# Side-chain swaps in a minibinder against a ComA-related protein from Oceanicaulis

Target, the ComA-related protein (possibly one domain of it): MNVDQLNARAEGRLAGLVGLEVLEATQTRIRGALVVRPELQAPTGFLHTATIIAMLDTLAGYGAGMNMPDRAIGFTTIEVSSSFFGTAREGRVIGEAVPIHRGSTTQVWSANCWREGDNKEIAVFRCTQMVLYPQRRGDHKED

Starting minibinder: DEITVTYERDPDGDYVQIYAVARDAAGRFNDFWMKNSGDPDFTPAEARSVLREIVEYWLPDFSAAVRAEVLRRAVAIVDSGLFQ

Predicted structure:
């Protein structure tokens, strides 16, 4: 799995709509960027917190997808928490997601983002994904 | 319709995977991965069963013909022994 594959997933979806570009992707780090534009701003001219969540949730989801256990169908996000303490009015915002926990039942990912121009951190983020399975393998052996 | 199903080996040798991409005439696009990290109990029969559910989970809006062809190509990789 590479950045070209991850960027192709964005076509016609929320990540593409907000202009997220994945820059680097490994099992333990997903980094991306977006360019601030008026459609991504709140009425105050601040980068909308929903835009930031869209970016960071997407990067965390890509991380979870690259770390799916054997037999997993997929995952679904069951919790998101974020704190916003800065903003960007223009330029690029860089986001990065890293794993806290990569379990067979759940994963937990941390993310943050910052302004590229001065490296000012603007938000932190954490989410939990539930890993989805068709059937547990051992259940059939006991029948 | 454009379908790609490939076998991929982790450069570090920790797993093998099937990667699938579908794009239909309406412009729908999606993809998925299925990984095997060397579990000897993850048999071809189980892998085929998981693939059926993965295709329905990730390609629900694609035609039955596209879903069937993606599944056929992915199952062929499993049945070839490459996914072990």
């Amino acid at each position: 799995m590479n950045v070209d594959q991850l960027n192709a997933r964005a076509e016609g979806r929320l990540a593409g709509l907000v202009g997220l570009e994945v820059l680097e992707a490994t099992q333990t780090r997903i980094r991306g960027a977006l360019v601030v534009r008026p459609e991504l701003q709140a009425p105050t001219g601040f980068l909308h917190t929903a835009t930031i969540i869209a970016m960071l949730d997407t990067l965390a989801g890509y991380g979870a997808g690259m770390n799916m256990p054997d037999r997993a169908i997929g995952f679904t996000t069951i919790e998101v928490s974020s704190s916003f303490f800065g903003t960007a009015r223009e330029g690029r915002v860089i986001g990065e997601a890293v794993p806290i926990h990569r379990g067979s039942t759940t994963q937990v990912w941390s993310a943050n983002c910052w302004r590229e121009g001065d490296n000012k951190e603007i938000a932190v983020f954490r989410c939990t994904q539930m890993v989805l399975y068709p059937q547990r393998r051992g259940d059939h052996k006991e029948d | 319709d454009e379908i790609t199903v490939t076998y991929e080996r982790d450069p570090d040798g920790d797993y093998v995977q099937i990667y699938a991409v579908a794009r239909d005439a309406a412009g729908r696009f999606n993809d998925f991965w299925m990984k095997n990290s060397g579990d000897p109990d993850f048999t071809p029969a189980e892998a085929r069963s998981v693939l059926r559910e993965i295709v329905e989970y990730w390609l629900p809006d694609f035609s039955a013909a596209v879903r069937a062809e993606v599944l056929r190509r992915a199952v062929a990789i499993v049945d070839s022994g490459l996914f072990q």

All structures and binding outcomes were computed, not measured.

(1) Q17A/F42H was predicted to lower affinity sharply relative to the starting design, the initial baseline. Binder loop residue Phe42 had rested against target Asp70 and Arg71, whereas binder Gln17 only grazed target Met1. The mutant could not be placed reliably, but the more polar histidine seemed the likelier cause.

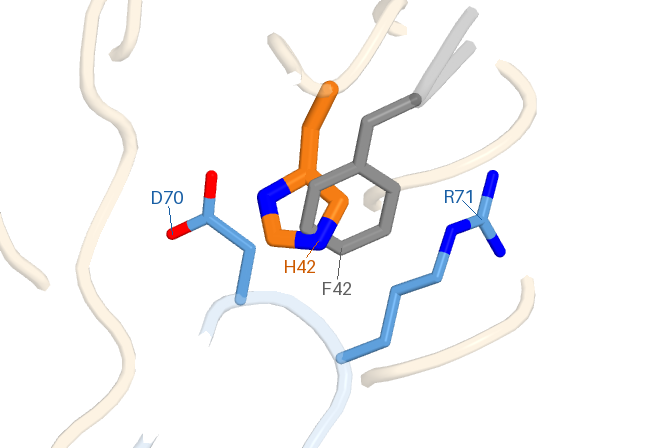
F42H beside target Asp70 and Arg71, with the old side chain gray, the new one orange and target residues blue. Each close-up shows one of several predicted models, with close polar atoms joined by dashes; the text counts only contacts that most of the models share.

(2) D41T/E46Y gave a modelled interface much worse than the baseline's. Glu46, in the binder's first helix, had formed a salt bridge with target Arg71; tyrosine kept contact but could not pair charges. A new hydrogen bond from binder Thr41 to Arg71 apparently did not compensate.

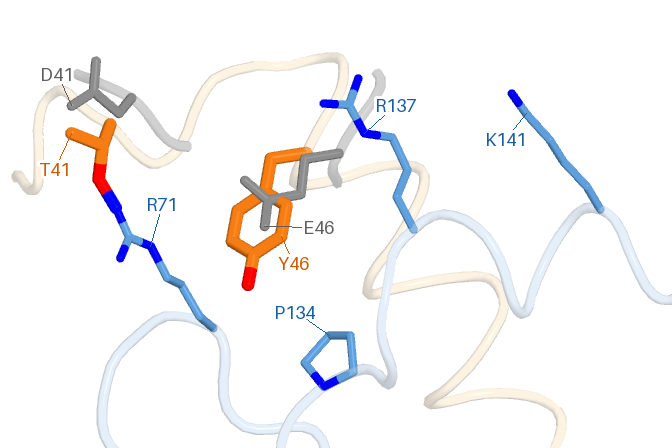
E46Y and D41T near target Arg71, Pro134, Arg137 and Lys141.

(3) For F42A/Y57V, the prediction was far poorer binding. The swaps removed two binder rings: Phe42, against target Asp70 and Arg71, and helical Tyr57, against the nonpolar target strand residues Ile73 and Leu132. No dependable complex emerged, so their contributions could not be separated.

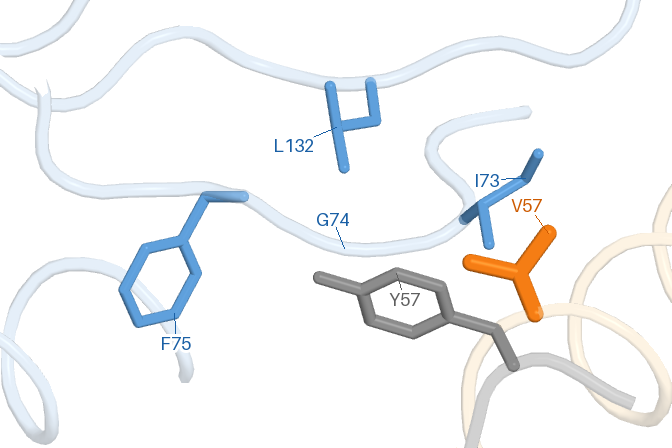
Y57V, laid onto the baseline pose, near target Ile73, Gly74, Phe75 and Leu132.

(4) The D41P/F42S mutant was expected to bind much less tightly than the baseline. Its position on the target was uncertain. Serine offered little surface to replace binder Phe42 against target Arg71, and proline may have distorted the same binder loop.

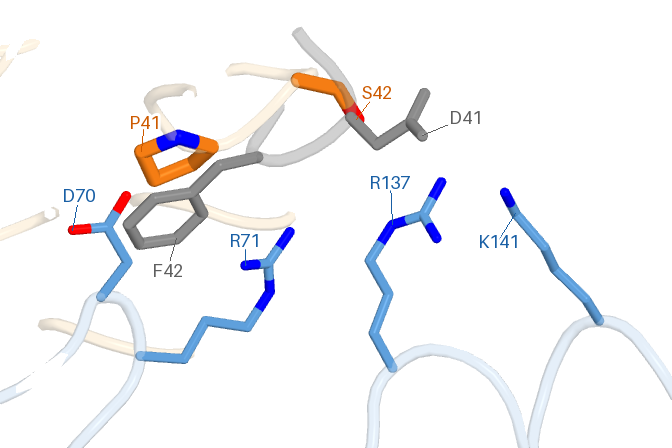
F42S and D41P, laid onto the baseline pose, near target Asp70, Arg71, Arg137 and Lys141.

(5) Modelling suggested that E53T/I54L enhanced recognition of the target, and it became the baseline. In the binder helix, Glu53 had lain against target Pro134, while Thr53 also reached target Ile73. Binder Leu54 met Ile73 as isoleucine had. A small, uncharged threonine plausibly suited this nonpolar patch, although neither swap was tested alone.

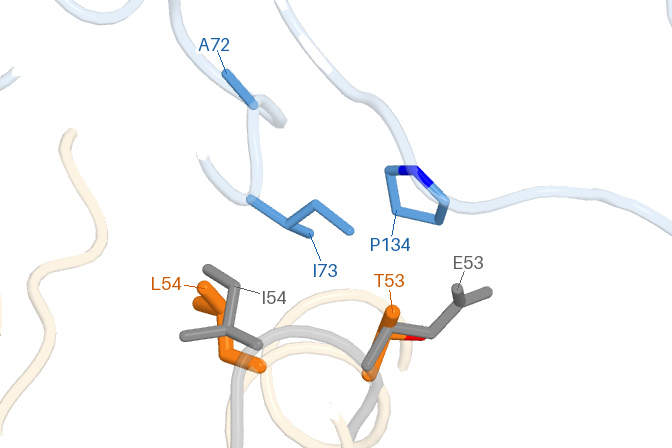
E53T and I54L beside target Ala72, Ile73 and Pro134.

(6) R23K/E46Y caused a large drop in predicted affinity. Binder Lys23, on the second strand, did not sustain arginine's salt bridge to target Glu11, and binder Tyr46 again lacked the bridge to target Arg71. Binder Asp41 and Val50 also lost their Arg71 contacts, while binder Phe29 gained one with target Arg13. Losing both charge pairs probably outweighed that gain.

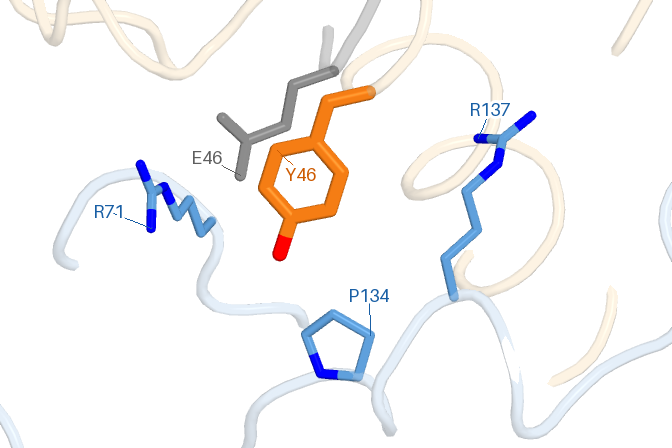
E46Y near target Arg71, Pro134 and Arg137.

(7) The computed interface of D39V/V50T was worse than the baseline's. Binder loop residue Asp39 had sat near the like-charged target Asp70 but paired with target Arg71; valine removed both interactions. Binder Thr50 only brushed Arg71, where valine had packed. The binder's Arg23 salt bridge and Glu46 packing also disappeared, suggesting a wider loosening.

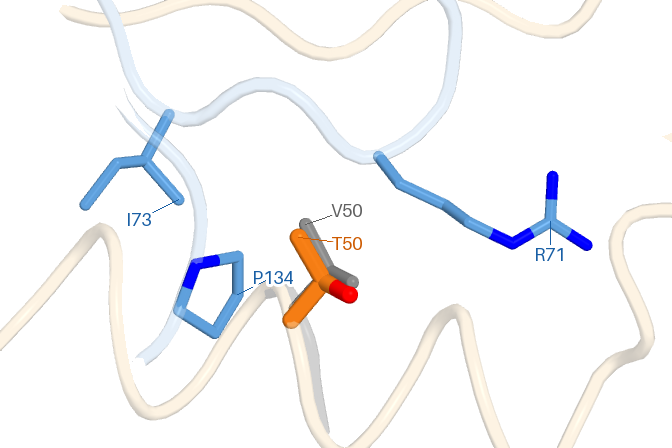
V50T near target Arg71, Ile73 and Pro134.

(8) The predicted result of W33F/E46T was poorer binding. Trp33, on the binder's third strand, had spanned target Met1 and Arg9, but the smaller phenylalanine reached only Met1. Binder Thr46, short and neutral, scarcely met target Arg71. Either loss could have been responsible.

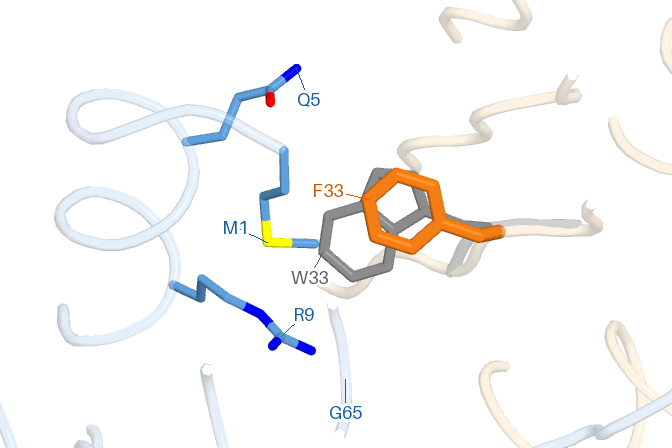
W33F near target Met1, Gln5, Arg9 and Gly65.

(9) The N36R/Y57I mutant was expected to bind less tightly than the baseline. Binder position 36 stayed at the fringe of target Asp70, with no salt bridge from arginine. Binder Ile57 retained target Ile73 but missed Leu132, and binder Thr53 lost target Pro134. Hydrophobicity without tyrosine's reach appeared insufficient.

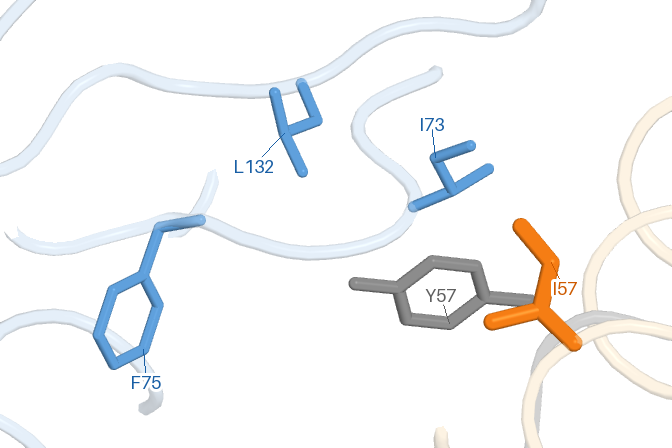
Y57I near target Ile73, Phe75 and Leu132.

(10) The model indicated that Q17T/F29R enhanced recognition, and it became the baseline. On the binder's third strand, Arg29 lay against target Ala8, where phenylalanine had met Arg9, and kept the backbone hydrogen bond to target Arg13. Binder Thr17 made no consistent contact, and binder Glu8 lost a hydrogen bond to target Gln5. These contacts did not explain the gain.

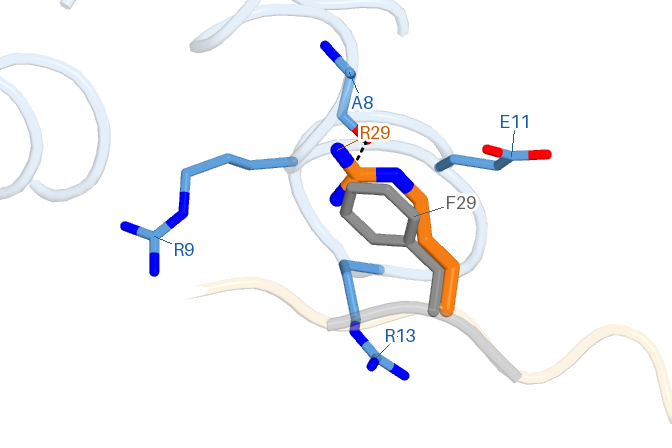
F29R near target Ala8, Arg9, Glu11 and Arg13.

(11) K35R/F42M lowered the predicted affinity. Binder strand residue Lys35 had donated a hydrogen bond to the backbone of target Met68, whereas arginine made only glancing contacts. Binder Met42 kept target Arg71 but not Asp70. Binder Pro40 gained a backbone hydrogen bond to Arg71 and binder Asp39 lost its salt bridge, suggesting that the loop had shifted.

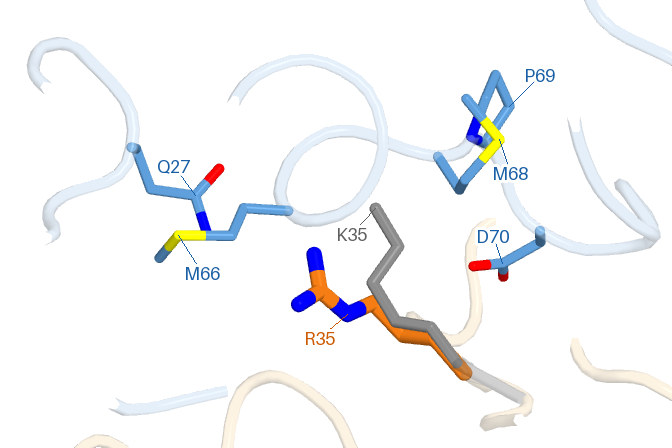
K35R near target Gln27, Met66, Met68, Pro69 and Asp70.

(12) R29F/Y57K produced a worse modelled interface than the baseline. Restored binder Phe29 touched both Ala8 and Arg9 of the target. Binder Lys57, like isoleucine earlier, retained target Ile73 but missed Leu132, and binder Thr53 again lost target Pro134. With two swaps present, the decline did not establish a benefit from Arg29.

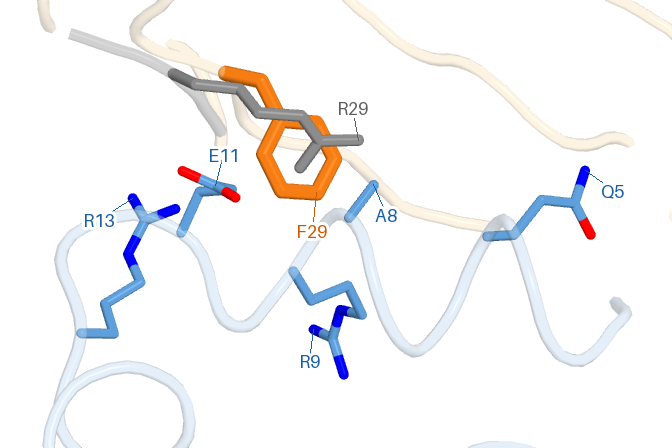
R29F near target Gln5, Ala8, Arg9, Glu11 and Arg13.

(13) D41I/F42N was predicted to give far poorer binding. Binder Ile41 leaned on target Arg71 in place of the earlier backbone hydrogen bond, and binder Asn42 hardly reached target Asp70 or Arg71. Like the other replacements at position 42, this pointed to a need for phenylalanine's broad, nonpolar face.

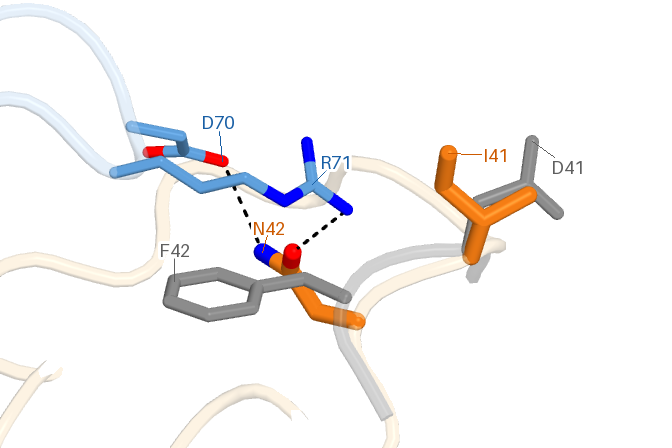
F42N and D41I beside target Asp70 and Arg71.

(14) The K35R/E46Y mutant was expected to bind much less tightly than the baseline. This time binder Arg35 kept the hydrogen bond to target Met68 and added a salt bridge to target Asp70. Binder Tyr46 again touched target Arg71 without pairing its charge. Large losses with three different partner swaps implicated E46Y.

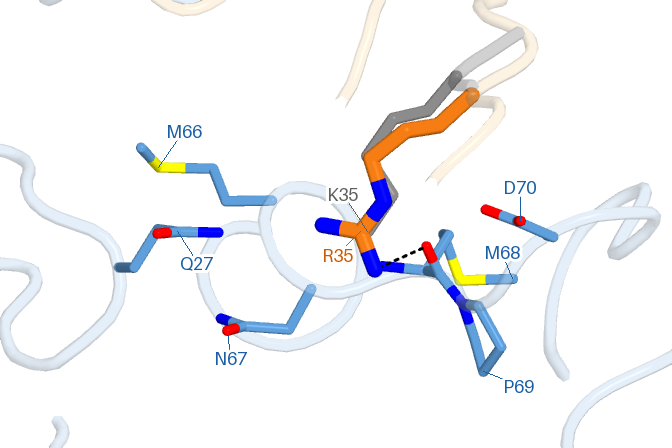
K35R near target Met68, Pro69 and Asp70.

(15) Modelling suggested that N36Y/Y57D greatly hindered recognition. Binder Tyr36 remained peripheral to target Asp70. Binder Asp57 lost target Leu132 and only skimmed Ile73, probably because a short, charged side chain suited that surface poorly. The binder's Lys35 hydrogen bond and Asp39 salt bridge also vanished.

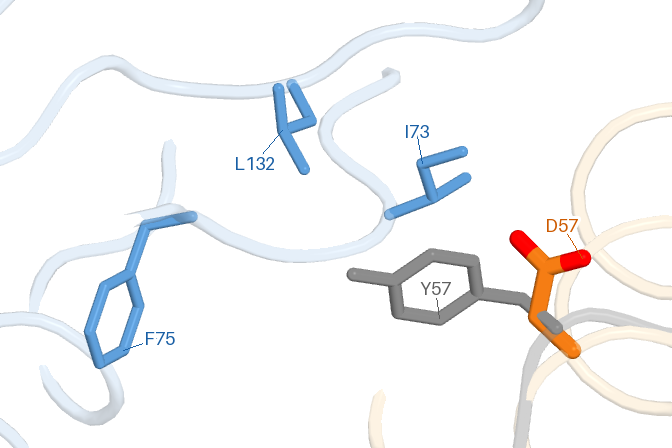
Y57D near target Ile73, Phe75 and Leu132.

(16) N30T/V50D sharply reduced the predicted affinity. Binder position 30 stayed marginal to target Arg13. Binder Asp50 replaced valine's packing on target Arg71 with a salt bridge, but binder Tyr19, Trp33 and Lys35 lost contacts with target Gln5, Gly65 and Met68, respectively. As with threonine, added polarity at position 50 may have unsettled the fit.

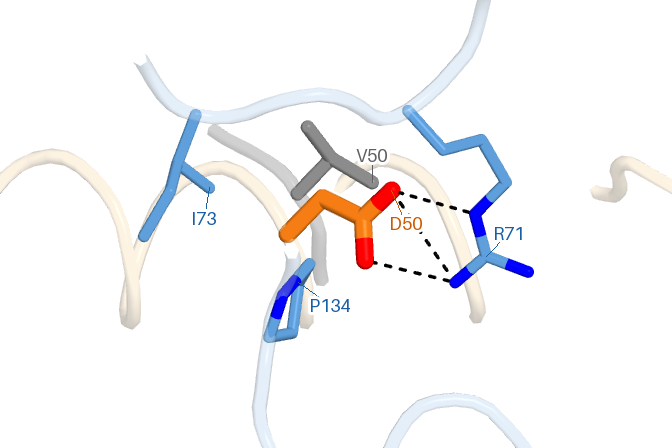
V50D near target Arg71, Ile73 and Pro134.

(17) The computed interface of T53E/L54A was far worse than the baseline's. Binder Glu53 still met target Ile73 and Pro134, binder Ala54 still met Ile73, and binder Asn30 gained a hydrogen bond to target Arg13. The contacts therefore offered little explanation, although alanine presumably filled less space than leucine or isoleucine.

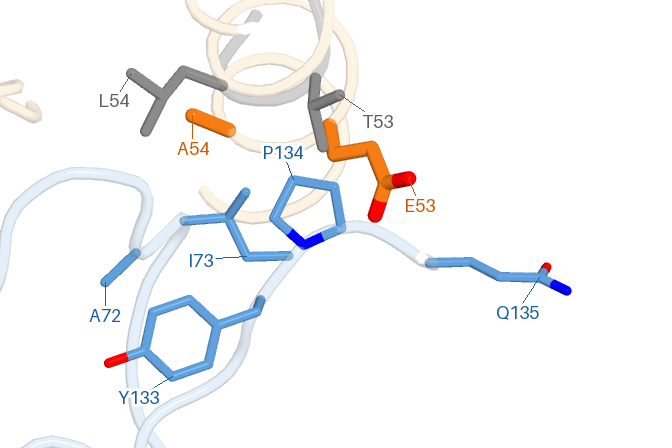
T53E and L54A near target Ala72, Ile73, Tyr133, Pro134 and Gln135.

(18) The prediction for S37N/E46I was much poorer binding. Binder loop residue Ser37 had held target Asp70 through two hydrogen bonds, one involving backbone, and isoleucine could not reproduce the salt bridge from binder Glu46 to target Arg71. No reliable arrangement was found, leaving the cause unresolved.

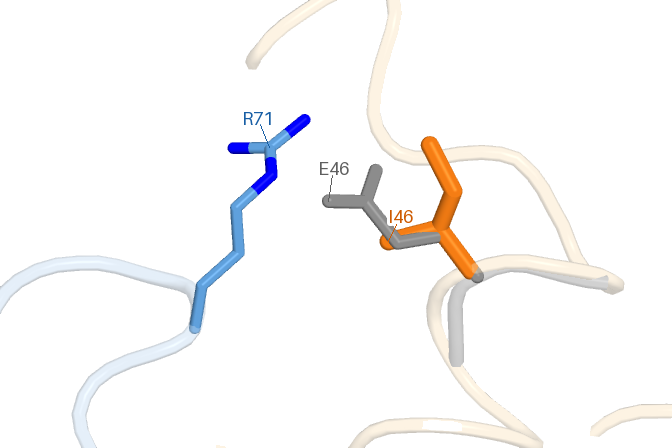
E46I, laid onto the baseline pose, beside target Arg71.

The best design was mutant 10, which carried Q17T/F29R/E53T/I54L. Its interface was modelled with confidence, and it was predicted to bind far better than the starting design.

Final minibinder: DEITVTYERDPDGDYVTIYAVARDAAGRRNDFWMKNSGDPDFTPAEARSVLRTLVEYWLPDFSAAVRAEVLRRAVAIVDSGLFQ

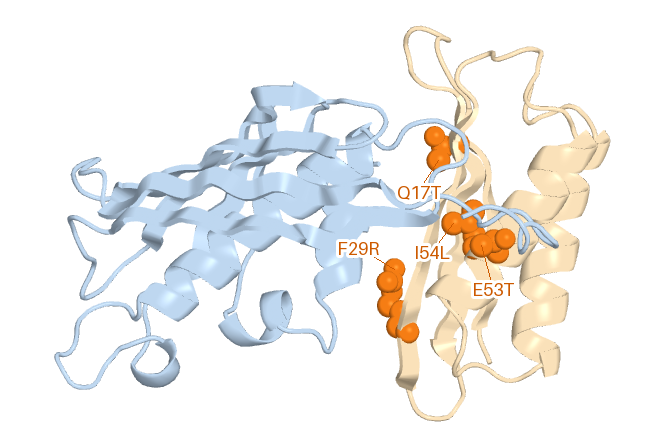
The final complex, with the target pale blue, the binder pale orange and side chains that differ from the start as orange spheres.

Because swaps always came in pairs, preferences at single positions remained inferences. Around target Asp70 and Arg71, the predictions favored a binder with acidic Glu46 and Asp39 for charge pairing, Phe42 and Val50 for nonpolar packing, and Ser37 for hydrogen bonding, with Lys35 reaching the nearby Met68 backbone. Over target Ile73, Leu132 and Pro134, they favored small, neutral Thr53, bulky aliphatic Leu54 and aromatic Tyr57.

Near the target's N terminus, they favored the large ring of binder Trp33 across Met1, Arg9 and Gly65, and binder Arg23 opposite Glu11. Binder Tyr19, Asp31 and Trp58 contacted target Gln5, Arg9 and the Ile73 backbone, respectively, but were never varied. The predictions argued against neutralizing binder Glu46, replacing the rings at positions 42 and 57, or making position 50 polar. New salt bridges did not rescue mutants that gave up established contacts.